Student: How does a nanobody grip a surface that mixes aromatic and aliphatic side chains with charged ones and exposed loop backbone? The target is a fungal cytochrome b5 heme-binding domain-containing protein.

Target sequence: MMEPTTKPTHPPKDDPISVDDLKQFDGSDESKPVYVAVKGDIFDVSPKREMYAPGKGYHIFAGKDGSRGLGMSSLKPEDAVSDYSTLDDKQLKVLNDWHAYYTKRYNIVGKVVQS

Starting nanobody: QVQLVESGGALVQPGGSLRLSCAASGFTSRAYVSRWYRQAPGKEREWVATIMYYGGPKAYEDSVKGRFTISRDDARNTVYLQMNSLKPEDTAVYYCAKGSYNYSTGTIYESWGQGTQVTVSS

Predicted structure:
């Protein structure tokens, strides 16, 4: 397993952040952090902002919970949604590996709640 | 247009090792994922391993985990599959596939290689 290049700097937080508020953290505003939600946990991916900014490869996950797409290894916009109930066992394992990958590298700053 | 060429398939004894290569040419700077698949005679093609280009975990089919490693060399536009502790059930044609994203049209397209034969037998 490759060692992470970044690490969390504080314990996980569970502050509620609505789906609508999460959208403002999509990397478009350089004065704001970039957030990615995975299985409802919100990760501050700002240390790797260049991967999530507009026009970058993972931008479709920025400012939202795109858990289904992560489990599918898909960048299709229609797959970048929070409902991952459609994933098969292999895809769910991939999603859980993504969550573990993010947990080792980024701060958890809150939890997604419905607007 | 992306062209993918697999190489490195061979006849090897059980317990042996091989490294497969998947060389890409053409416009490949927009790739986001590469995968290896394999297909044994009379069977459906099955997924083996995945590597995402913009960070993320590598993923493996359960039967190969711990024995196979996917990696990439971006300077050479090449993806590898290191196969250790090979078993007769690993015998198959191995294919690489590359997923690319076209930002101007918003579309995903896949490219496939022609395959390379791996045979594990005593």
């Amino acid at each position: 397993m490759m060692e992470p290049t970044t690490k969390p700097t504080h314990p996980p937080k569970d502050d509620p952040i609505s789906v609508d508020d999460l959208k403002q953290f999509d990397g478009s505003d350089e004065s704001k952090p970039v957030y990615v939600a995975v299985k409802g946990d919100i990760f501050d991916v700002s240390p790797k902002r260049e991967m999530y900014a507009p026009g970058k490869g993972y931008h479709i996950f920025a400012g939202k919970d795109g858990s289904r797409g992560l489990g599918m290894s898909s960048l299709k916009p229609e797959d970048a949604v929070s409902d991952y109930s459609t994933l098969d066992d292999k895809q769910l394992k991939v999603l859980n590996d993504w969550h573990a990958y993010y947990t080792k590298r980024y701060n958890i700053v809150g939890k997604v709640v419905q607007s | 247009q992306v062209q993918l060429v697999e190489s490195g398939g061979a006849l090897v004894q059980p317990g042996g090792s091989l490294r497969l290569s998947c060389a890409a040419s053409g416009f490949t700077s927009r790739a986001y994922v590469s995968r290896w698949y394999r297909q044994a005679p009379g069977k459906e093609r099955e997924w083996v391993a995945t590597i995402m280009y913009y960070g993320g975990p590598k993923a493996y089919e359960d039967s190969v985990k711990g024995r196979f490693t996917i990696s990439r060399d971006d300077a050479r536009n090449t993806v590898y599959l290191q196969m250790n502790s090979l078993k007769p059930e690993d015998t198959a044609v191995y294919y690489c596939a590359k997923g690319s994203y076209n930002y101007s049209t918003g579309t995903i397209y896949e490219s496939w290689g022609q395959g390379t034969q791996v045979t594990v037998s005593s």

Tutor: It has to cover the oily patches without burying polar groups that lack partners. All structures and binding outcomes here come from computation, and none is measured. Numbering runs sequentially along each chain, not by an antibody scheme.

At the start, the binder's CDR2 loop lies against target Tyr58 and the helix carrying Asp97, Trp98 and Tyr101. CDR1 and CDR3 meet target loops around Gly57 and Leu75, while acidic framework residues pair with target lysines.

Student: What does p.Tyr54Ser in CDR2 do?

Tutor: It scores far below the start, which remains the current lead. Binder Tyr54 rests on target Gly57 and Tyr58. With serine, no reliable binding arrangement emerges, perhaps because nothing compensates for the lost ring.

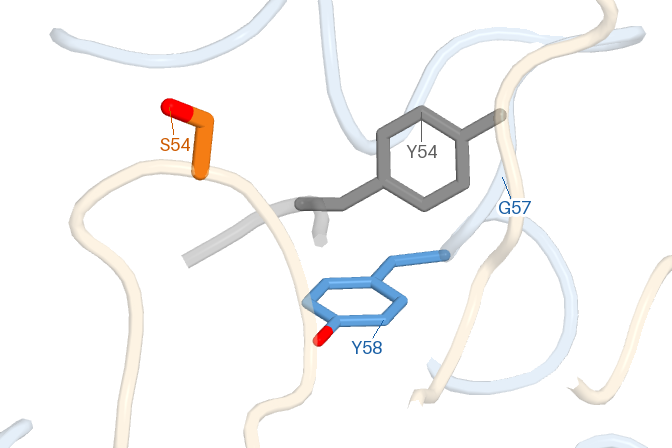
Binder p.Tyr54Ser overlaid on the earlier pose, with the old side chain gray, the new one orange, and target Gly57 and Tyr58 blue. Each close-up shows one of several predicted models, with close polar atoms joined by dashes; the description keeps to bonds found in a majority of the models.

Student: And p.Tyr54Glu, at the same position?

Tutor: Computed binding goes up, and this design becomes the current lead. The binder shifts, leaving Glu54 just grazing target Tyr101. Binder Ala31 now covers target Gly57 and Tyr58, and binder Val33 replaces Tyr32 against target Leu75. Binder Gly55 and Gly56 lose their backbone hydrogen bonds to the target. The benefit may come from this repositioning, since glutamate forms no evident salt bridge.

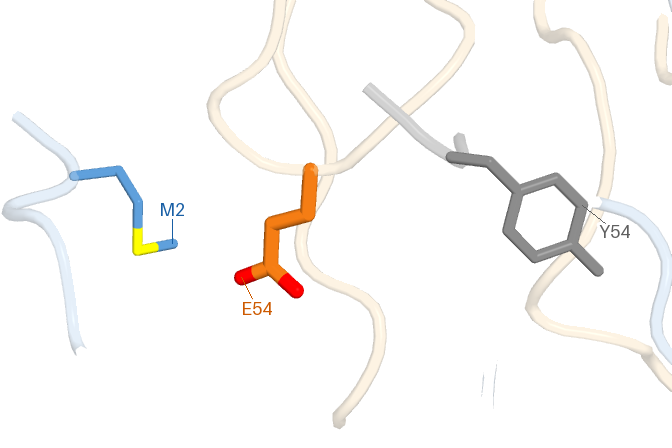
Binder p.Tyr54Glu with target Met2, the old binder overlaid on the new pose.

Student: How does p.Ile108Tyr in CDR3 fare?

Tutor: It is predicted to improve binding and is carried forward. In the shifted pose, isoleucine touches target Lys76, whereas tyrosine also reaches Leu75. The broader ring plausibly covers that loop better, although binder Val33 leaves target Leu75 and binder Tyr103 loses a hydrogen bond to the target Lys56 backbone.

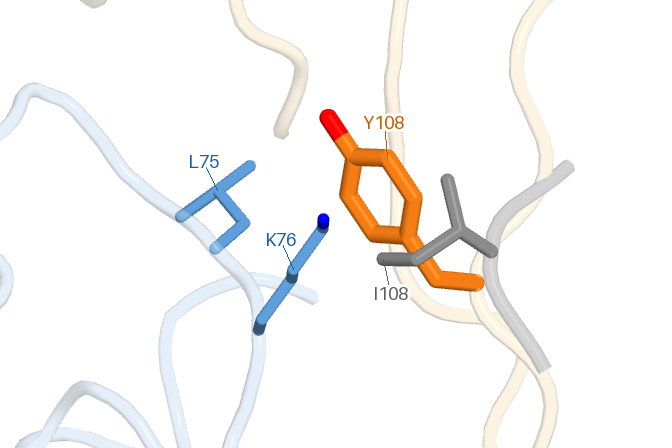
Binder p.Ile108Tyr beside target Leu75 and Lys76.

Student: What about p.Gly56Pro in CDR2?

Tutor: Computed binding goes down sharply. Glycine only brushes target Tyr101, while proline presses against it and Trp98. However, binder Met52 loses its backbone hydrogen bond to target Tyr58, which binder Tyr53 takes over, and its contact with target Ser74. Proline's restricted backbone may distort the loop.

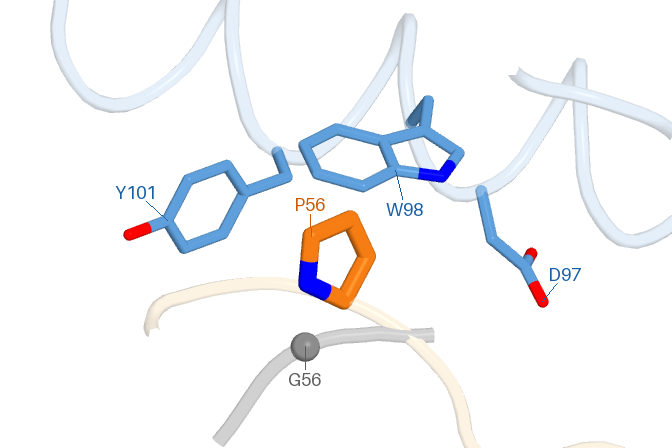
Binder p.Gly56Pro with target Asp97, Trp98 and Tyr101.

Student: What happens with p.Met52Thr, also in CDR2?

Tutor: It underperforms the current lead in silico. Methionine spans target Tyr58, Ser73, Ser74, Leu75 and Trp98. Threonine keeps only Trp98, and the backbone hydrogen bond to Tyr58 disappears. A short, branched side chain probably cannot fill this space.

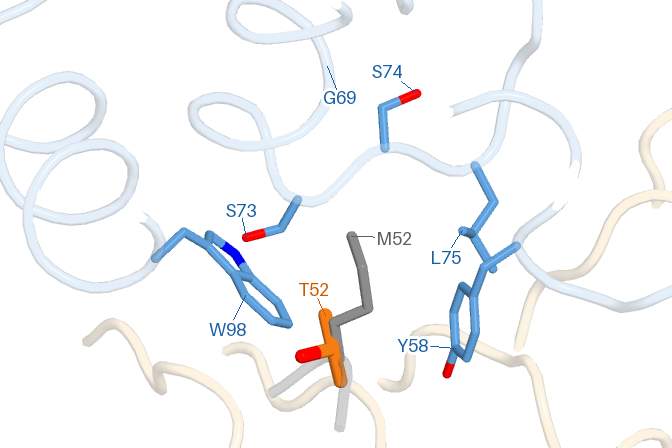
Binder p.Met52Thr among target Tyr58, Ser73, Ser74, Leu75 and Trp98.

Student: Suppose a design combines p.Gly55Val and p.Gly56Phe?

Tutor: That pair is expected to hurt considerably. Like the glycines, both residues only skim the target, valine at Met2 and phenylalanine at Trp98. Binder Met52 loses the same contacts as with proline at 56. The bulk seems to disturb CDR2 for little return, though neither substitution can be blamed alone.

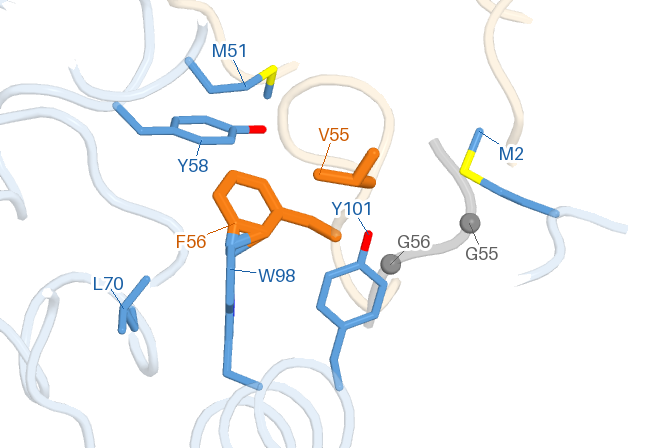
Binder p.Gly55Val and p.Gly56Phe with target Met2, Tyr58, Trp98 and Tyr101.

Student: And p.Tyr101Ile with p.Tyr108Arg, both in CDR3?

Tutor: This design scores far below the current lead. Binder Tyr101 ordinarily sits against target Pro77, and binder Tyr108 against Leu75 and Lys76. The variant docks differently, with isoleucine at target Val112, Val113 and Gln114, and arginine at Gln114. One or both rings may hold CDR3 at its original site.

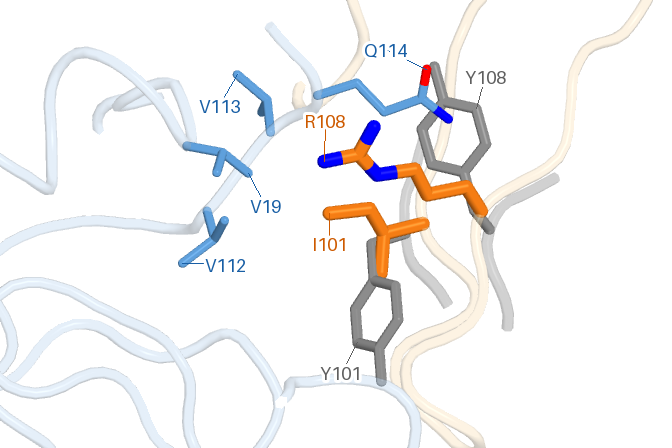
Binder p.Tyr101Ile and p.Tyr108Arg with target Val112, Val113 and Gln114, the old binder overlaid on the new pose.

Student: What comes of p.Val33Glu in CDR1 together with p.Tyr101Phe?

Tutor: Together they are predicted to impair binding severely. In the current lead, binder Val33 touches target Ser73 and binder Tyr101 touches target Pro77, but the variant cannot be placed with confidence. Burying a charge, losing a hydroxyl or both could be responsible.

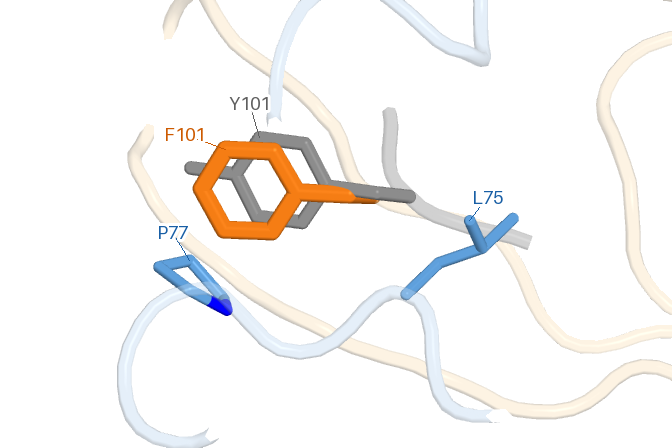
Binder p.Tyr101Phe with target Leu75 and Pro77.

Student: How about p.Tyr53Lys in CDR2 with p.Thr107Lys in CDR3?

Tutor: The design outperforms the current lead in silico and replaces it. Binder position 53 keeps target Tyr58 and Tyr101 and trades Met51 for Trp98. Lysine's long chain and positive tip can both suit aromatic rings. Binder Val33 regains target Leu75, and binder Met52 exchanges target Ser74 for Phe61. Position 107 has no persistent contact before or after, but the two effects are not separated.

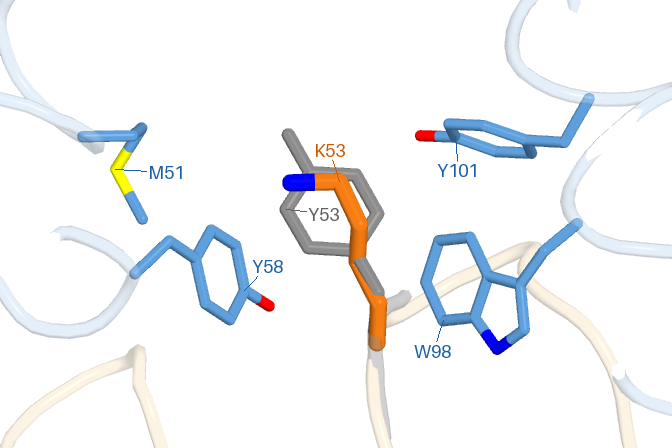
Binder p.Tyr53Lys among target Met51, Tyr58, Trp98 and Tyr101.

Student: With both lysines in place, what does p.Pro57Leu in CDR2 do?

Tutor: Computed binding drops steeply. Proline lies against target Asp97 and Trp98, whereas leucine meets Trp98 and Tyr101 and the pose moves. Binder Tyr32 displaces Ala31 from target Gly57 and Tyr58, and binder Met52 loses target Phe61. Proline's ring may set the loop's shape.

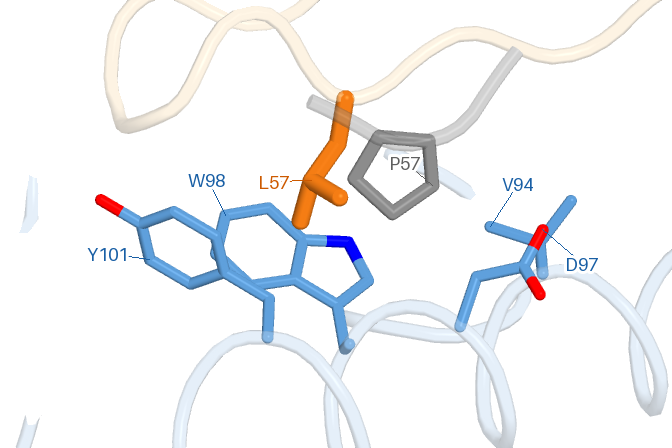
Binder p.Pro57Leu beside target Val94, Asp97, Trp98 and Tyr101.

Student: What is the prediction for p.Tyr101Met?

Tutor: It is expected to hurt greatly. The binder gives up the ring that rests on target Pro77, and no dependable pose remains. Methionine is hydrophobic, so oiliness alone appears insufficient here.

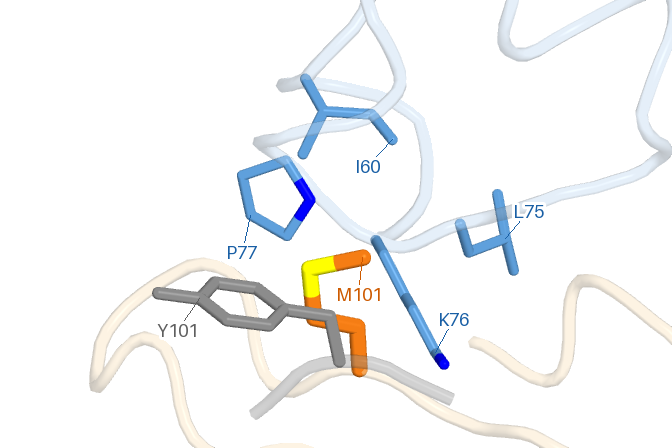
Binder p.Tyr101Met overlaid on the earlier pose, with target Ile60, Leu75, Lys76 and Pro77.

Student: And for p.Pro57Ala?

Tutor: It scores far below the current lead. Where proline fits against target Asp97 and Trp98, alanine yields no convincing arrangement. It offers less surface and a freer backbone, and either could matter.

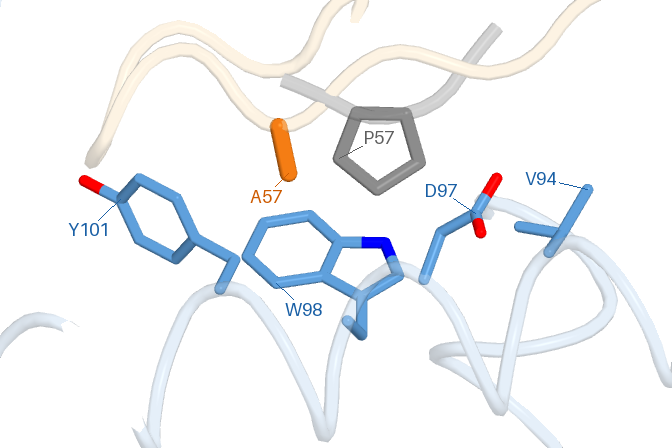
Binder p.Pro57Ala with target Val94, Asp97, Trp98 and Tyr101.

Student: How does p.Pro57Ile compare?

Tutor: It also underperforms by a wide margin in silico. Isoleucine keeps target Asp97 and Trp98, yet the binder shifts much as it does with leucine, and its Met52 again loses target Phe61. That suggests proline contributes geometry as well as contact.

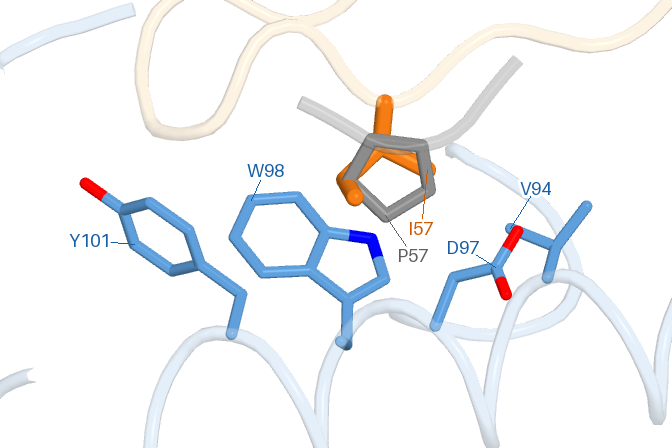
Binder p.Pro57Ile near target Val94, Asp97, Trp98 and Tyr101.

Student: What does p.Tyr101Phe do by itself?

Tutor: It is predicted to impair binding strongly, leaving no trustworthy pose. Only the hydroxyl is removed, so that group seems important. Tyrosine's contact with target Pro77 does not explain why.

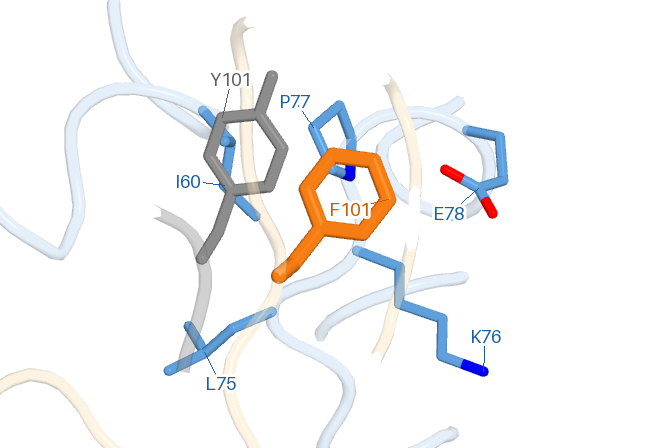
Binder p.Tyr101Phe overlaid on the earlier pose, with target Ile60, Leu75, Lys76, Pro77 and Glu78.

Student: What about p.Met52Tyr?

Tutor: Computed binding goes far down. Methionine nestles among target Phe61, Ser73, Leu75 and Trp98, while the tyrosine design has no credible placement. Taken with threonine, this suggests the space needs both length and flexibility.

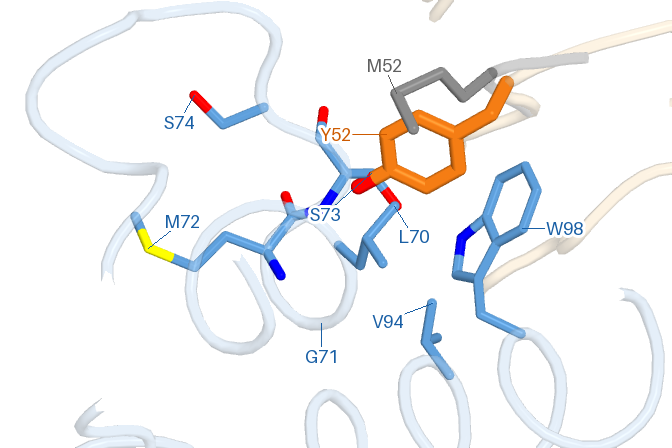
Binder p.Met52Tyr overlaid on the earlier pose, with target Leu70, Met72, Ser73, Val94 and Trp98.

Student: And p.Lys53Phe combined with p.Gly56Ala?

Tutor: That design scores below the current lead. Phenylalanine retains lysine's aromatic neighbors and adds target Met51, and alanine reaches target Trp98. However, binder Tyr60 loses its backbone hydrogen bond to target Lys90, binder Tyr103 leaves target Lys56, and binder Lys65 approaches the similarly charged target Lys93. These costs may outweigh the added packing, with each substitution's share unknown.

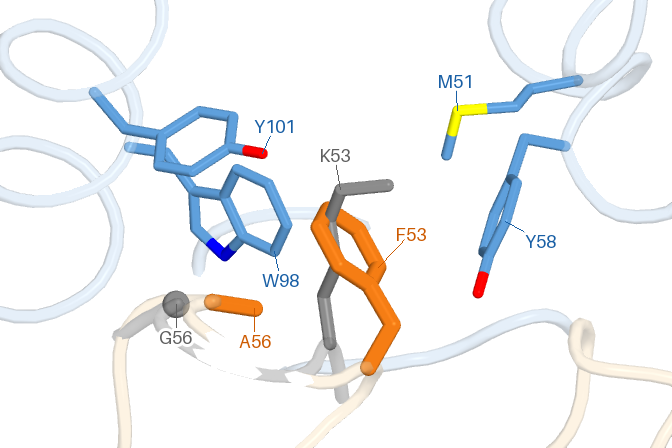
Binder p.Lys53Phe and p.Gly56Ala with target Met51, Tyr58, Trp98 and Tyr101.

Student: Which design comes out best overall?

Tutor: The one carrying p.Tyr53Lys, p.Tyr54Glu, p.Thr107Lys and p.Ile108Tyr. Its predicted binding is far above that of the start, and its interface is modelled with confidence.

Final sequence: QVQLVESGGALVQPGGSLRLSCAASGFTSRAYVSRWYRQAPGKEREWVATIMKEGGPKAYEDSVKGRFTISRDDARNTVYLQMNSLKPEDTAVYYCAKGSYNYSTGKYYESWGQGTQVTVSS

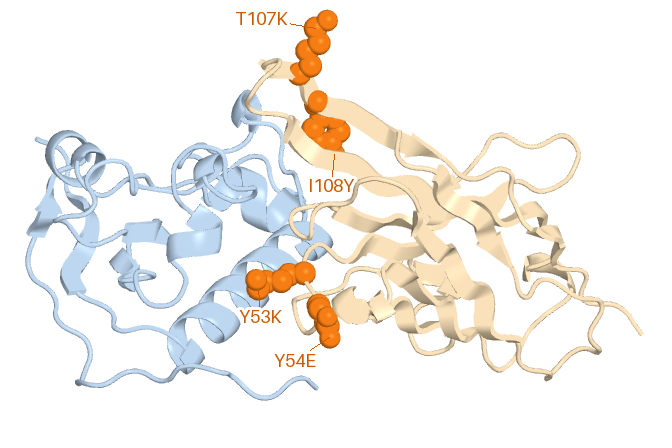
The whole final complex, with the target pale blue, the binder pale orange and side chains that differ from the start as orange spheres.

Student: So what does this target want from a binder?

Tutor: In CDR2, the predictions favor a flexible, hydrophobic Met52 between target Phe61, Leu75 and Trp98, and a rigid Pro57 against the helix. They also favor Lys53 among the target's aromatics, assessed alongside binder Lys107, and glutamate over tyrosine or serine at 54, beside target Met2.

In CDR3, they favor tyrosine specifically at 101, against target Pro77, and tyrosine at 108 across target Leu75 and Lys76. Binder Arg35 and Tyr103 hydrogen-bond to the backbone of target Ser73 and Ile60 respectively, and binder Asp62 forms a salt bridge with target Lys90, though no substitution probes these.

The predictions argue against replacing binder Met52, Pro57 or Tyr101, or enlarging the CDR2 glycines. Extra local contact seems to be worth little when it unsettles the rest of the interface.